# Side-chain swaps in an antibody against cyclin F

The target is the cyclin N-terminal domain of human cyclin F.

Target sequence: QASQAVSKQQVFSVQKGLNDTMRYILIDWLVEVATMKDFTSLCLHLTVECVDRYLRRRLVPRYRLQLLGIACMVICTRFISKEILTIREAVWLTDNTYKYEDLVRMMGEIVSALEGKI

Starting antibody Fv, with heavy and light chains each numbered sequentially: VH: QVQLQQSGPRLVRPSQTLSLTCAISGDPIDDFFVSYSWIRQSPSRGLEWLGRTYMWFTWVNDYAVSVKSRITVNPDTSRNQFTLQLNSVTPEDTALYYCARRGSRAKRKPGNFAYWGQGTLVTVSS VL: QSALTQPASVSGSPGQSITISCTGTSSDVFGFGFISWYQQHPDKAPKVLLYEVSKRRSGVSSRFSGSKSGNTASLTISGLQAEDQADYHCSSHSPKSYRVFGGGTKLTVL

Co-folded model of the target and the binder:
Amino acid sequence: QASQAVSKQQVFSVQKGLNDTMRYILIDWLVEVATMKDFTSLCLHLTVECVDRYLRRRLVPRYRLQLLGIACMVICTRFISKEILTIREAVWLTDNTYKYEDLVRMMGEIVSALEGKI
Amino acid sequence: QVQLQQSGPRLVRPSQTLSLTCAISGDPIDDFFVSYSWIRQSPSRGLEWLGRTYMWFTWVNDYAVSVKSRITVNPDTSRNQFTLQLNSVTPEDTALYYCARRGSRAKRKPGNFAYWGQGTLVTVSS
Amino acid sequence: QSALTQPASVSGSPGQSITISCTGTSSDVFGFGFISWYQQHPDKAPKVLLYEVSKRRSGVSSRFSGSKSGNTASLTISGLQAEDQADYHCSSHSPKSYRVFGGGTKLTVL
């Protein structure tokens, strides 16, 4: 119980205005995306790990939280899935909240923040 | 059950601001995975999406390029409604205006306009 | 001018099957999962029939089906009935305006 509480606080230590409820909602949505695209549970777990690693390193405004989540999935499918999540699909899945270029930029920021260690 | 009820004036003079309100019942306006839009219909242009507002971690507004310089869509959580303001109207803005609710592609709320207001015919004329 | 082109009108007799086409001018308009179809009776708001090309909204008859090939989507109505007489609109994503609608097709049941 104590170690779980410490883990949650570590994920949000650099954040302003993000909380565990928002992360849960994001993950729930990513589960739906993975189910829709028939991605493996491994793909989903690596995506969530990627989100959490990024959140520990960079401030993320609320309006970019969904962008972070789907961009992590785009990256992770390229390493472990037979079928990738394309950038155009990712934009569509956010109901076009973000542009294609926003996705590309976010992917670059993720790779940079994680030093390429996906 | 979700219902959308529109209100607002039906006659607006050129150069004035067109203002419409859409009241939502059966669901809160700040519910995740839904968005609220204004869509208009005219014989010459058919159905035309104008703009939307929604709460997805934060409030987001998004507007059609054709009206972006003149349009504002505002949510009001205390009244559970959202408004359309379209500035500097001309007779070309005469149309049947609808508000509509769209899911944002979560399983429970697929991406389509399933709920529509009753429509408000707005005439822009001297 | 809409980026989605539909025939202005289509007609059929009761019991027949008819198809309404919706053709985009760019593959970006017809990207993955963007196509929806709406039915509109006179003086009524549009009612969604299909979304994501071929998925039926809950409560929509299985007589309505959808498909896509290249830049053309199709709505097929089998077993045509008098109440199917209405306007039909396709809709897709637009990079500039989020959603774009076709010009609509008036279906007449003879």
């Amino acid at each position: 119980q104590a170690s779980q509480a410490v883990s949650k606080q570590q994920v949000f230590s650099v954040q302003k205005g993000l909380n565990d409820t928002m992360r849960y909602i994001l993950i729930d949505w990513l589960v739906e995306v993975a189910t829709m695209k028939d991605f493996t549970s491994l793909c989903l777990h690596l995506t969530v790990e990627c989100v959490d690693r990024y959140l520990r390193r960079r401030l993320v405004p609320r309006y970019r939280l969904q962008l972070l989540g789907i961009a992590c999935m785009v990256i992770c499918t390229r390493f472990i899935s037979k079928e990738i999540l394309t950038i155009r699909e990712a934009v569509w899945l956010t109901d076009n909240t973000y542009k294609y270029e926003d996705l590309v930029r976010m992917m670059g920021e993720i790779v940079s923040a994680l030093e390429g260690k996906i | 059950q979700v219902q959308l009820q529109q209100s607002g004036p039906r006659l607006v003079r050129p150069s004035q601001t067109l203002s419409l309100t859409c009241a939502i019942s059966g669901d809160p306006i700040d519910d995740f995975f839904v968005s609220y839009s204004w869509i208009r219909q005219s014989p010459s242009r058919g159905l035309e999406w104008l703009g939307r507002t929604y709460m997805w971690f934060t409030w987001v507004n998004d507007y059609a390029v054709s009206v972006k310089s003149r349009i504002t869509v505002n949510p009001d959580t205390s009244r559970n409604q959202f408004t359309l303001q379209l500035n500097s109207v001309t007779p070309e803005d005469t149309a049947l205006y609808y508000c509509a609710r769209r899911g944002s592609r979560a399983k429970r709320k697929p991406g389509n306009f399933a709920y529509w207001g009753q429509g408000t015919l707005v005439t822009v004329s001297s | 001018q809409s980026a989605l082109t539909q025939p202005a009108s289509v007609s059929g007799s009761p019991g027949q099957s008819i198809t309404i086409s919706c053709t985009g001018t760019s593959s970006d308009v017809f990207g993955f999962g963007f196509i929806s179809w709406y039915q509109q009776h006179p003086d009524k708001a549009p009612k969604v029939l299909l979304y994501e090309v071929s998925k039926r909204r809950s409560g929509v008859s299985s007589r309505f089906s959808g498909s896509k090939s290249g830049n053309t989507a199709s709505l097929t109505i089998s077993g045509l009935q008098a109440e199917d007489q209405a306007d039909y609109h396709c809709s897709s994503h637009s990079p500039k305006s989020y959603r774009v609608f076709g010009g609509g097709t008036k279906l007449t049941v003879l």

Every structure and binding effect described here is a computed prediction, and none has been measured.

## 1. Heavy R105A

What happens to predicted binding if we go with heavy R105A? Very little, so the parent sequence, the best design so far, stays as it is.

In CDR-H3, heavy R105 forms a salt bridge with target D95 and hydrogen-bonds to the backbone of target W92. Alanine gives up these polar links but still touches W92. However useful they look, the arginine's bonds appear dispensable.

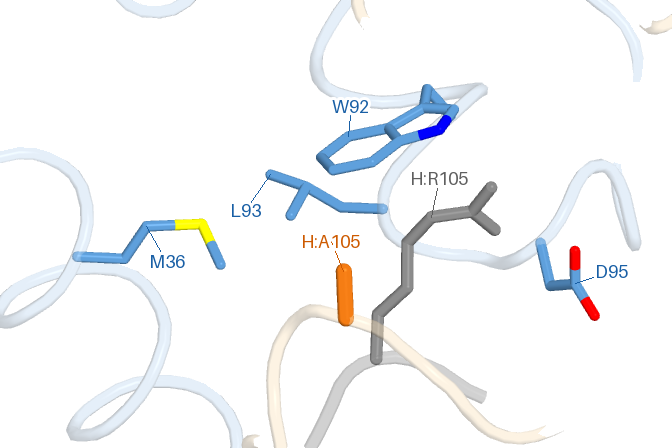
Heavy R105A, with the old side chain in gray, the new one in orange, and target M36, W92, L93 and D95 in blue. Each close-up shows one of several predicted models, with close polar atoms joined by dashes; the description keeps to bonds found in a majority of the models.

## 2. Light S27E

Would light S27E make the binder better? Probably not; its predicted binding looks unchanged.

The backbone of light S27, in CDR-L1, hydrogen-bonds to target R88. Glutamate could in principle pair with that arginine, but it only grazes it. Losing the original bond has no evident cost.

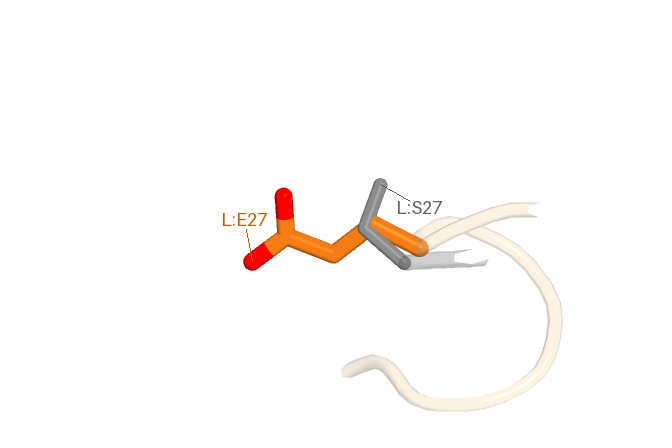
Light S27E, with no target residue near enough to be drawn.

## 3. Light F32R

In the computational model, does light F32R tighten or loosen the complex? It loosens it.

Light F32 in CDR-L1 rests against target E89 and W92, whereas arginine finds no lasting partner, even with the acidic E89 available. The likely cost is the loss of a nonpolar surface beside the tryptophan.

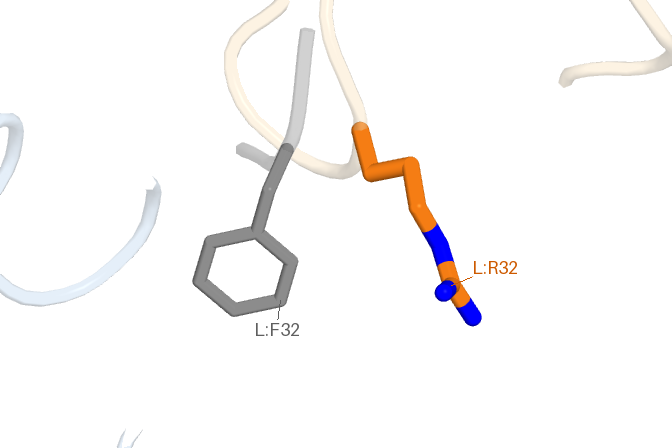
Light F32R, with the old binder laid onto the new pose and no target residue close enough to show.

## 4. Light G33L

How does predicted binding respond to light G33L? It gets much weaker.

Light G33 in CDR-L1 only brushes target W92. Leucine makes no stable contact, the antibody shifts, and heavy F33 and W56 both lose touch with target W29. A bulky, nonpolar side chain may be hard to fit at this point in the loop.

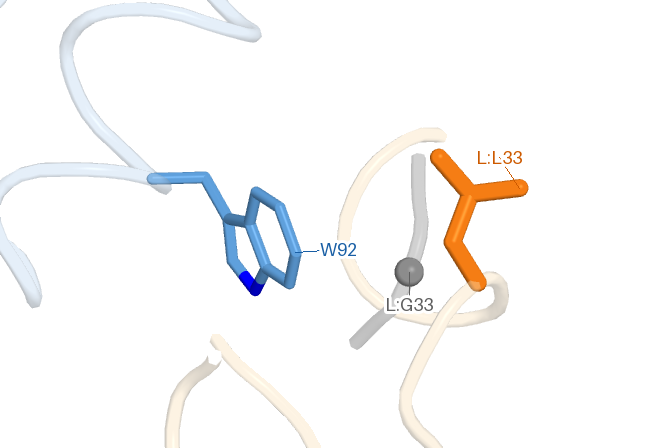
Light G33L beside target W92.

## 5. Light F32I

Would light F32I improve the binder? Probably not; the prediction is about the same.

Isoleucine keeps the phenylalanine's contact with target W92 and trades target E89 for R88. Set beside the arginine mutant, this suggests that light position 32 needs a hydrophobic side chain, though not necessarily a ring.

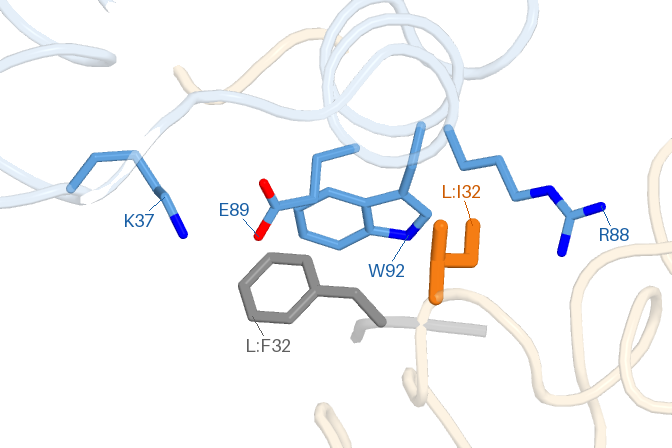
Light F32I with target K37, R88, E89 and W92.

## 6. Heavy R102Y

Does heavy R102Y tighten or loosen the modelled complex? It loosens it.

Heavy R102 in CDR-H3 forms a salt bridge with target D95. Tyrosine still reaches the aspartate but cannot balance its charge, and the binding pose moves. This salt bridge seems to matter more than the one from heavy R105, although both involve the same target residue.

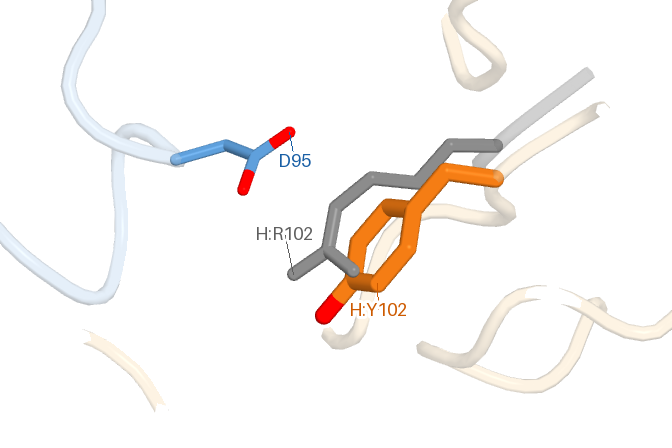
Heavy R102Y next to target D95.

## 7. Heavy R52S and heavy K107R

What happens if we combine heavy R52S with heavy K107R? Binding is predicted to get far weaker.

In the parent sequence, heavy R52 in CDR-H2 forms a salt bridge with target D95 and hydrogen-bonds to the backbone of D95 and N96. Heavy K107 in CDR-H3 bonds to target E32 through its own backbone. The mutant cannot be placed reliably on the target, so its contacts are unknown. Shortening arginine to serine is the more drastic change and the likelier cause, but neither swap is tested alone.

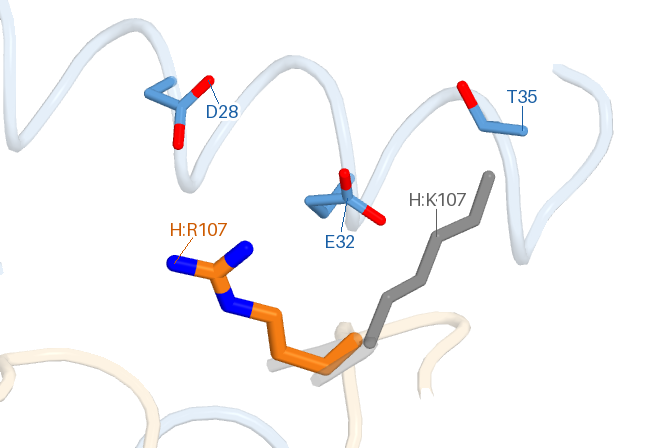
Heavy K107R with target D28, E32 and T35.

## 8. Light G33D

Would light G33D make a better binder? Probably not; computed binding is roughly level with that of the parent sequence.

Aspartate settles against target W92, which glycine only skims. Glycine is therefore not essential here, and the trouble with leucine may lie in its greater bulk or its nonpolar character.

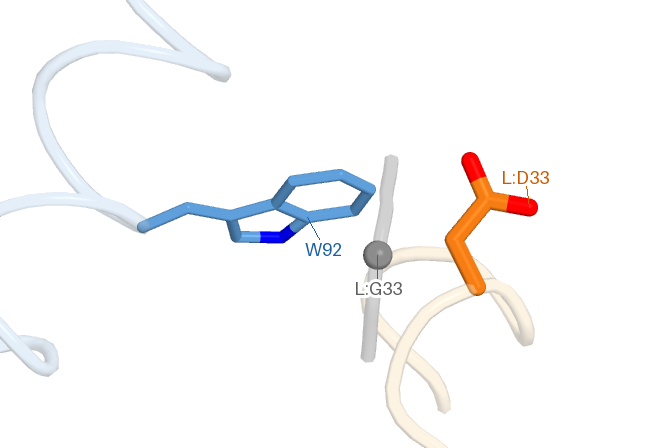
Light G33D beside target W92.

## 9. Heavy K107P

In the model, is the complex tighter or looser with heavy K107P? It is looser.

The backbone hydrogen bond from heavy K107 to target E32 gives way to proline contacts with target W29 and L93, and the antibody changes position. Proline restricts backbone shape, so it may bend CDR-H3 in a way that the new nonpolar contacts cannot repay.

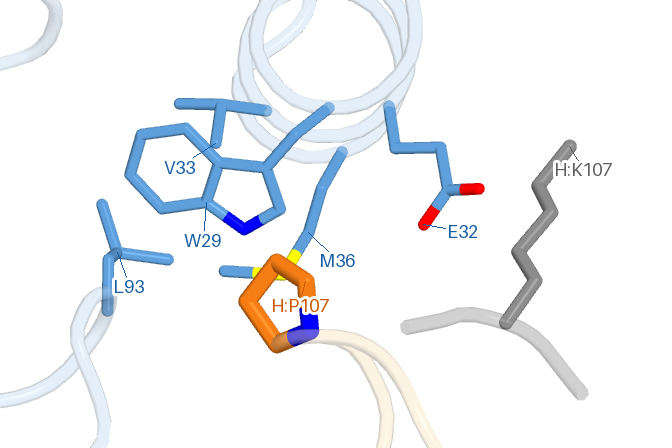
Heavy K107P, with the old binder laid onto the new pose, among target W29, E32, V33, M36 and L93.

## 10. Heavy F57V and light E52Y

What becomes of predicted binding with heavy F57V and light E52Y together? It weakens sharply.

Heavy F57 in CDR-H2 nestles among target M22, I25, L26, R62 and L65, a largely hydrophobic helical surface. Light E52 in CDR-L2 lies against target W92. No trustworthy arrangement emerges for the mutant. Valine is plausibly too small to replace the ring, though tyrosine could also crowd W92, and these effects cannot be separated.

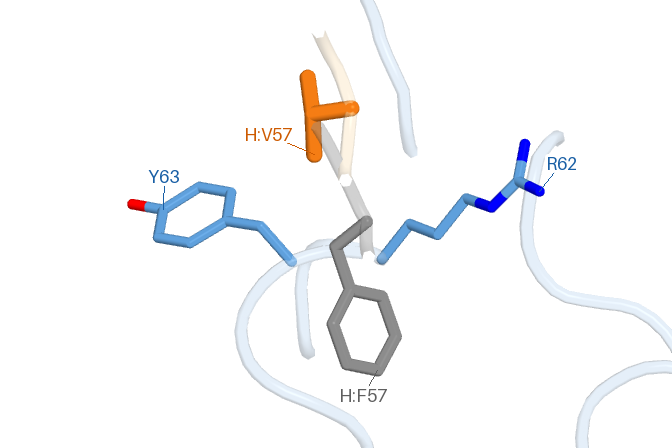
Heavy F57V near target R62 and Y63, with the old binder laid onto the new pose.

## 11. Light F34Y

Would light F34Y make the binder better? Probably, yes; predicted binding improves, and the swap enters the parent sequence.

Light F34 in CDR-L1 leans on target W92. Tyrosine preserves that contact and adds a hydrogen bond to target N96, while heavy V60 comes to touch target Y63. The gain may come from offering a hydroxyl to a polar neighbor without sacrificing the ring.

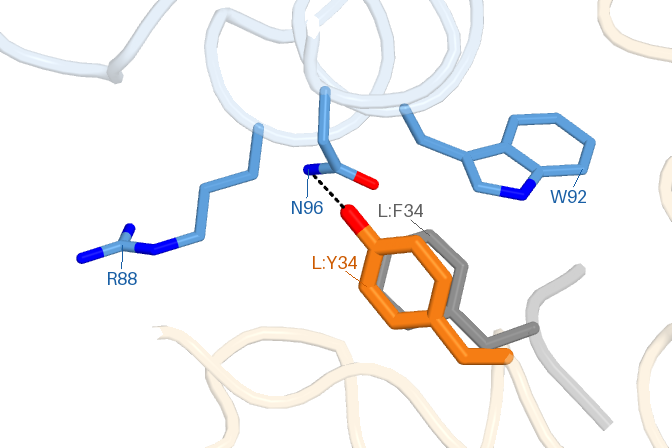
Light F34Y with target R88, W92 and N96.

## 12. Heavy V60K

Does heavy V60K tighten or loosen the computed complex? It tightens it, and the swap is carried forward with light F34Y.

In CDR-H2, valine touches target Y63, whereas lysine lies against target T97. Heavy W56 leaves target W29 for T94 and D95, and heavy Y54 loses its hydrogen bond to T97. The longer side chain may suit this target loop, but it forms no salt bridge, and the contacts do not clearly explain the gain.

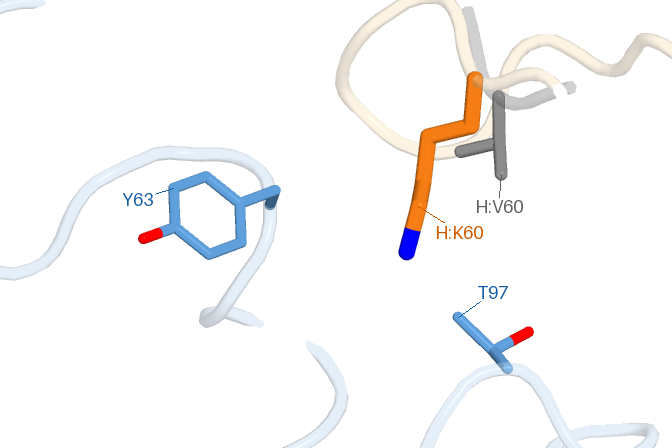
Heavy V60K with target Y63 and T97.

## 13. Heavy F33M and light G33L

What happens to binding if we go with heavy F33M and light G33L? It is expected to become much weaker.

Heavy F33 in CDR-H1 sits against target W29, and light G33 lies at the edge of target W92. The mutant's placement is too uncertain to read contacts from. Light G33L was very damaging alone in an earlier parent sequence and could account for this result, leaving the effect of methionine unknown.

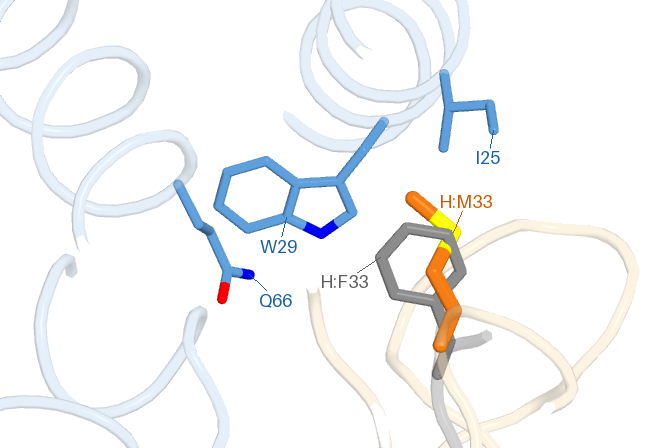
Heavy F33M with target I25, W29 and Q66.

## 14. Heavy F32W and light V29Q

Would heavy F32W plus light V29Q improve the binder? Probably not; it looks unchanged in the model.

In CDR-H1, tryptophan meets target I25 just as phenylalanine does. Light position 29, in CDR-L1, has no persistent target contact as either valine or glutamine. Elsewhere, heavy K60 gains hydrogen bonds to target Y98 and the backbone of target Y63, while heavy F57 and T58 lose target R62. Neither swap is kept.

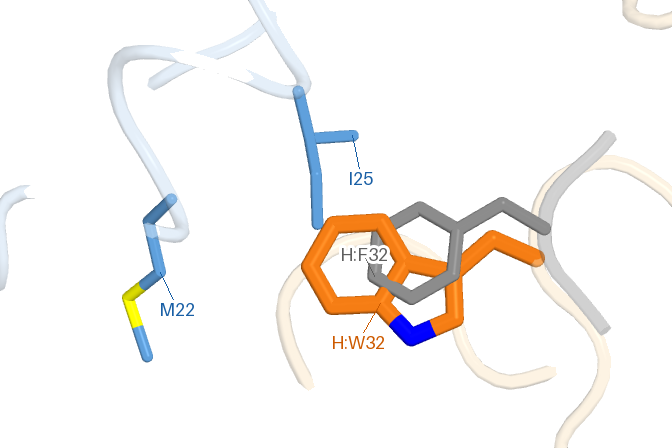
Heavy F32W beside target M22 and I25.

## 15. Heavy A106G

In the computational model, does heavy A106G tighten or loosen the complex? Neither; it holds about as well as before.

Heavy A106 in CDR-H3 only grazes target W29 and E32, and glycine does likewise while also skimming target M36. The pose shifts, with heavy W56 returning to target W29 and Q66 at the expense of T94 and D95. These exchanges may roughly cancel.

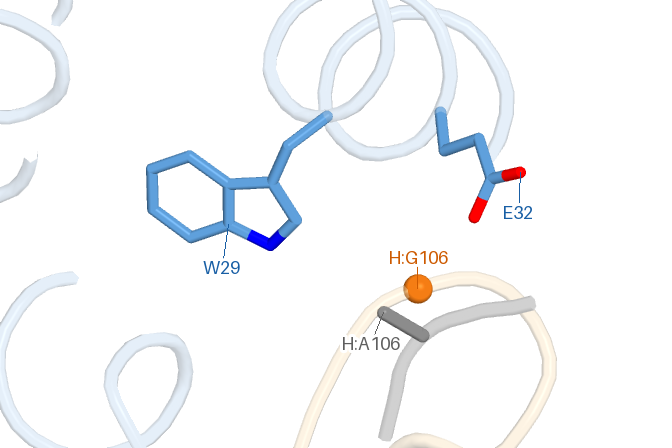
Heavy A106G near target W29 and E32.

## 16. Heavy W56N and light H93Q

What happens to predicted binding with heavy W56N and light H93Q? It improves, and both swaps join the parent sequence.

Heavy W56 in CDR-H2 lies along target T94, D95 and T97, while the smaller asparagine hydrogen-bonds to target Q66 instead. In CDR-L3, light H93 touches target N96 in this parent sequence, and glutamine adds a hydrogen bond to it. The gain comes even though heavy K107 loses its links to target D28 and E32.

Amides can both donate and accept hydrogen bonds, which may make them good partners for the target's own amides. Neither swap can be credited alone.

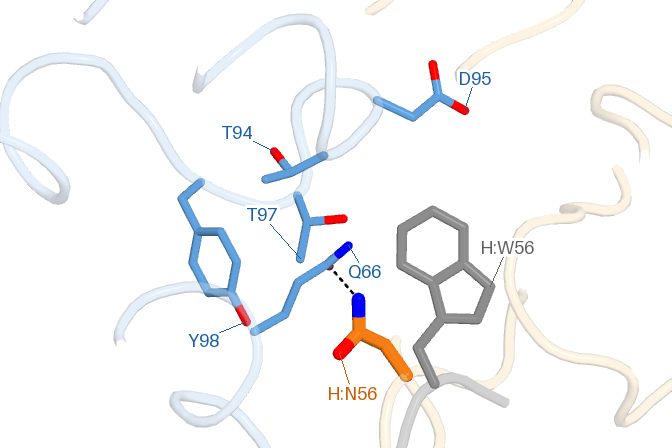
Heavy W56N with target Q66, T94, D95, T97 and Y98.

## 17. Heavy R108M

Would heavy R108M make the binder better? Probably not; predicted binding stays about the same.

Heavy R108 in CDR-H3 touches target E32 without forming a salt bridge, and methionine lets that contact go. Neighboring heavy K109 and P110 pick up interactions with target W92, which may compensate.

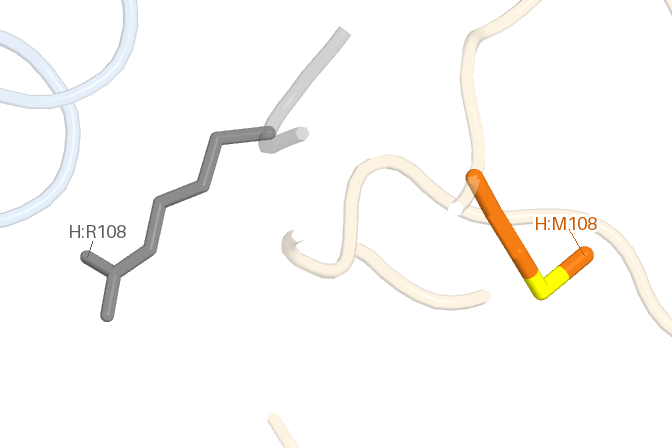
Heavy R108M, with the old binder laid onto the new pose and no target residue within drawing range.

## 18. Heavy S104G

Is the modelled complex tighter or looser with heavy S104G? Neither; it is essentially unchanged.

Serine has no lasting hold on the target at this CDR-H3 position, and nor does glycine. Nearby loop residues gain contacts with target E32, V33 and D95, but these bring no clear benefit.

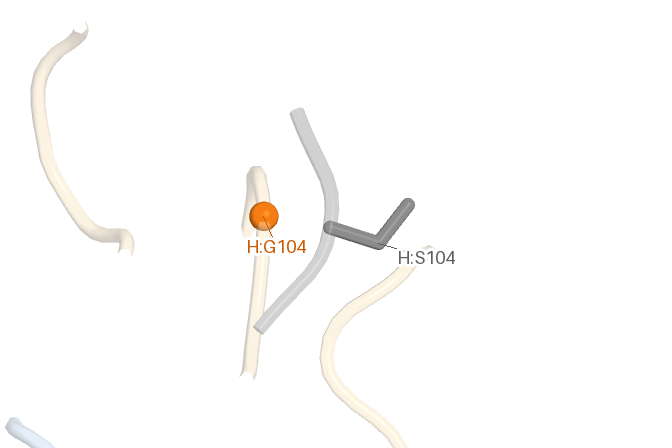
Heavy S104G, with no target residue close enough to appear.

## 19. Heavy A106R

What does heavy A106R do to predicted binding? Nothing really, and the parent sequence is retained.

Like alanine, arginine makes only glancing contact with target E32, although heavy R108 now reaches target W29. As with light S27E, placing a charge near its opposite does not guarantee a salt bridge.

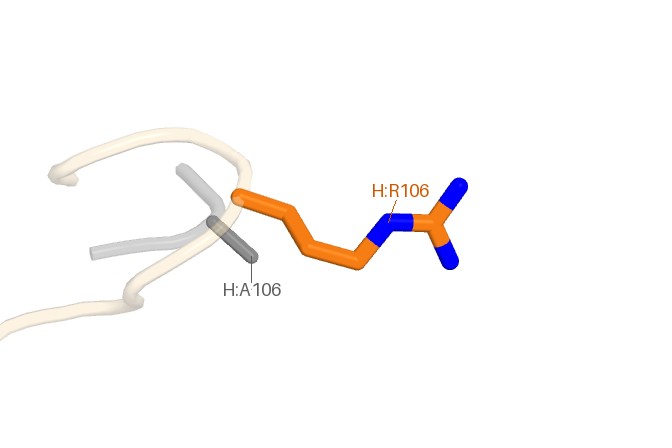
Heavy A106R, with no target residue near enough to be shown.

## What cyclin F wants from a binder

The best design overall is mutant 16, which carries heavy W56N and V60K with light F34Y and H93Q. It is predicted to bind far better than the starting antibody, and its interface is modelled with confidence.

Final sequence: VH: QVQLQQSGPRLVRPSQTLSLTCAISGDPIDDFFVSYSWIRQSPSRGLEWLGRTYMNFTWKNDYAVSVKSRITVNPDTSRNQFTLQLNSVTPEDTALYYCARRGSRAKRKPGNFAYWGQGTLVTVSS VL: QSALTQPASVSGSPGQSITISCTGTSSDVFGFGYISWYQQHPDKAPKVLLYEVSKRRSGVSSRFSGSKSGNTASLTISGLQAEDQADYHCSSQSPKSYRVFGGGTKLTVL

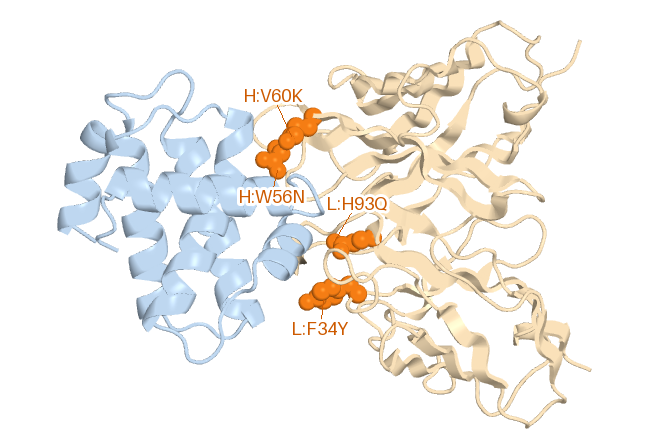
The whole final complex, with the target in pale blue, the binder in pale orange, and side chains that differ from the start as orange spheres.

The predictions favor hydrophobic side chains against the target's helices. Heavy F57 covers the patch around target M22, I25, L26 and L65, while heavy F32 and F33 meet target I25, with F33 also reaching W29. Against target W92, tyrosine is preferred to phenylalanine at light position 34, although its hydrogen bond to target N96 is absent from the final model.

Along the target loop from D95 to T97, they favor charged and polar partners: arginines at heavy 52 and 102 for D95, tyrosine at light 98 hydrogen-bonding to the same aspartate, and lysine at heavy 60 beside T97. Heavy N56 and light Q93 are favored as a pair, bonding to target Q66 and N96 respectively. The swaps tried at heavy 104, 105, 106 and 108 make little difference.

The predictions argue against leucine at light 33, arginine at light 32, tyrosine at heavy 102 and proline at heavy 107. Shrinking heavy R52 or F57 also looks risky, though that evidence comes only from paired swaps.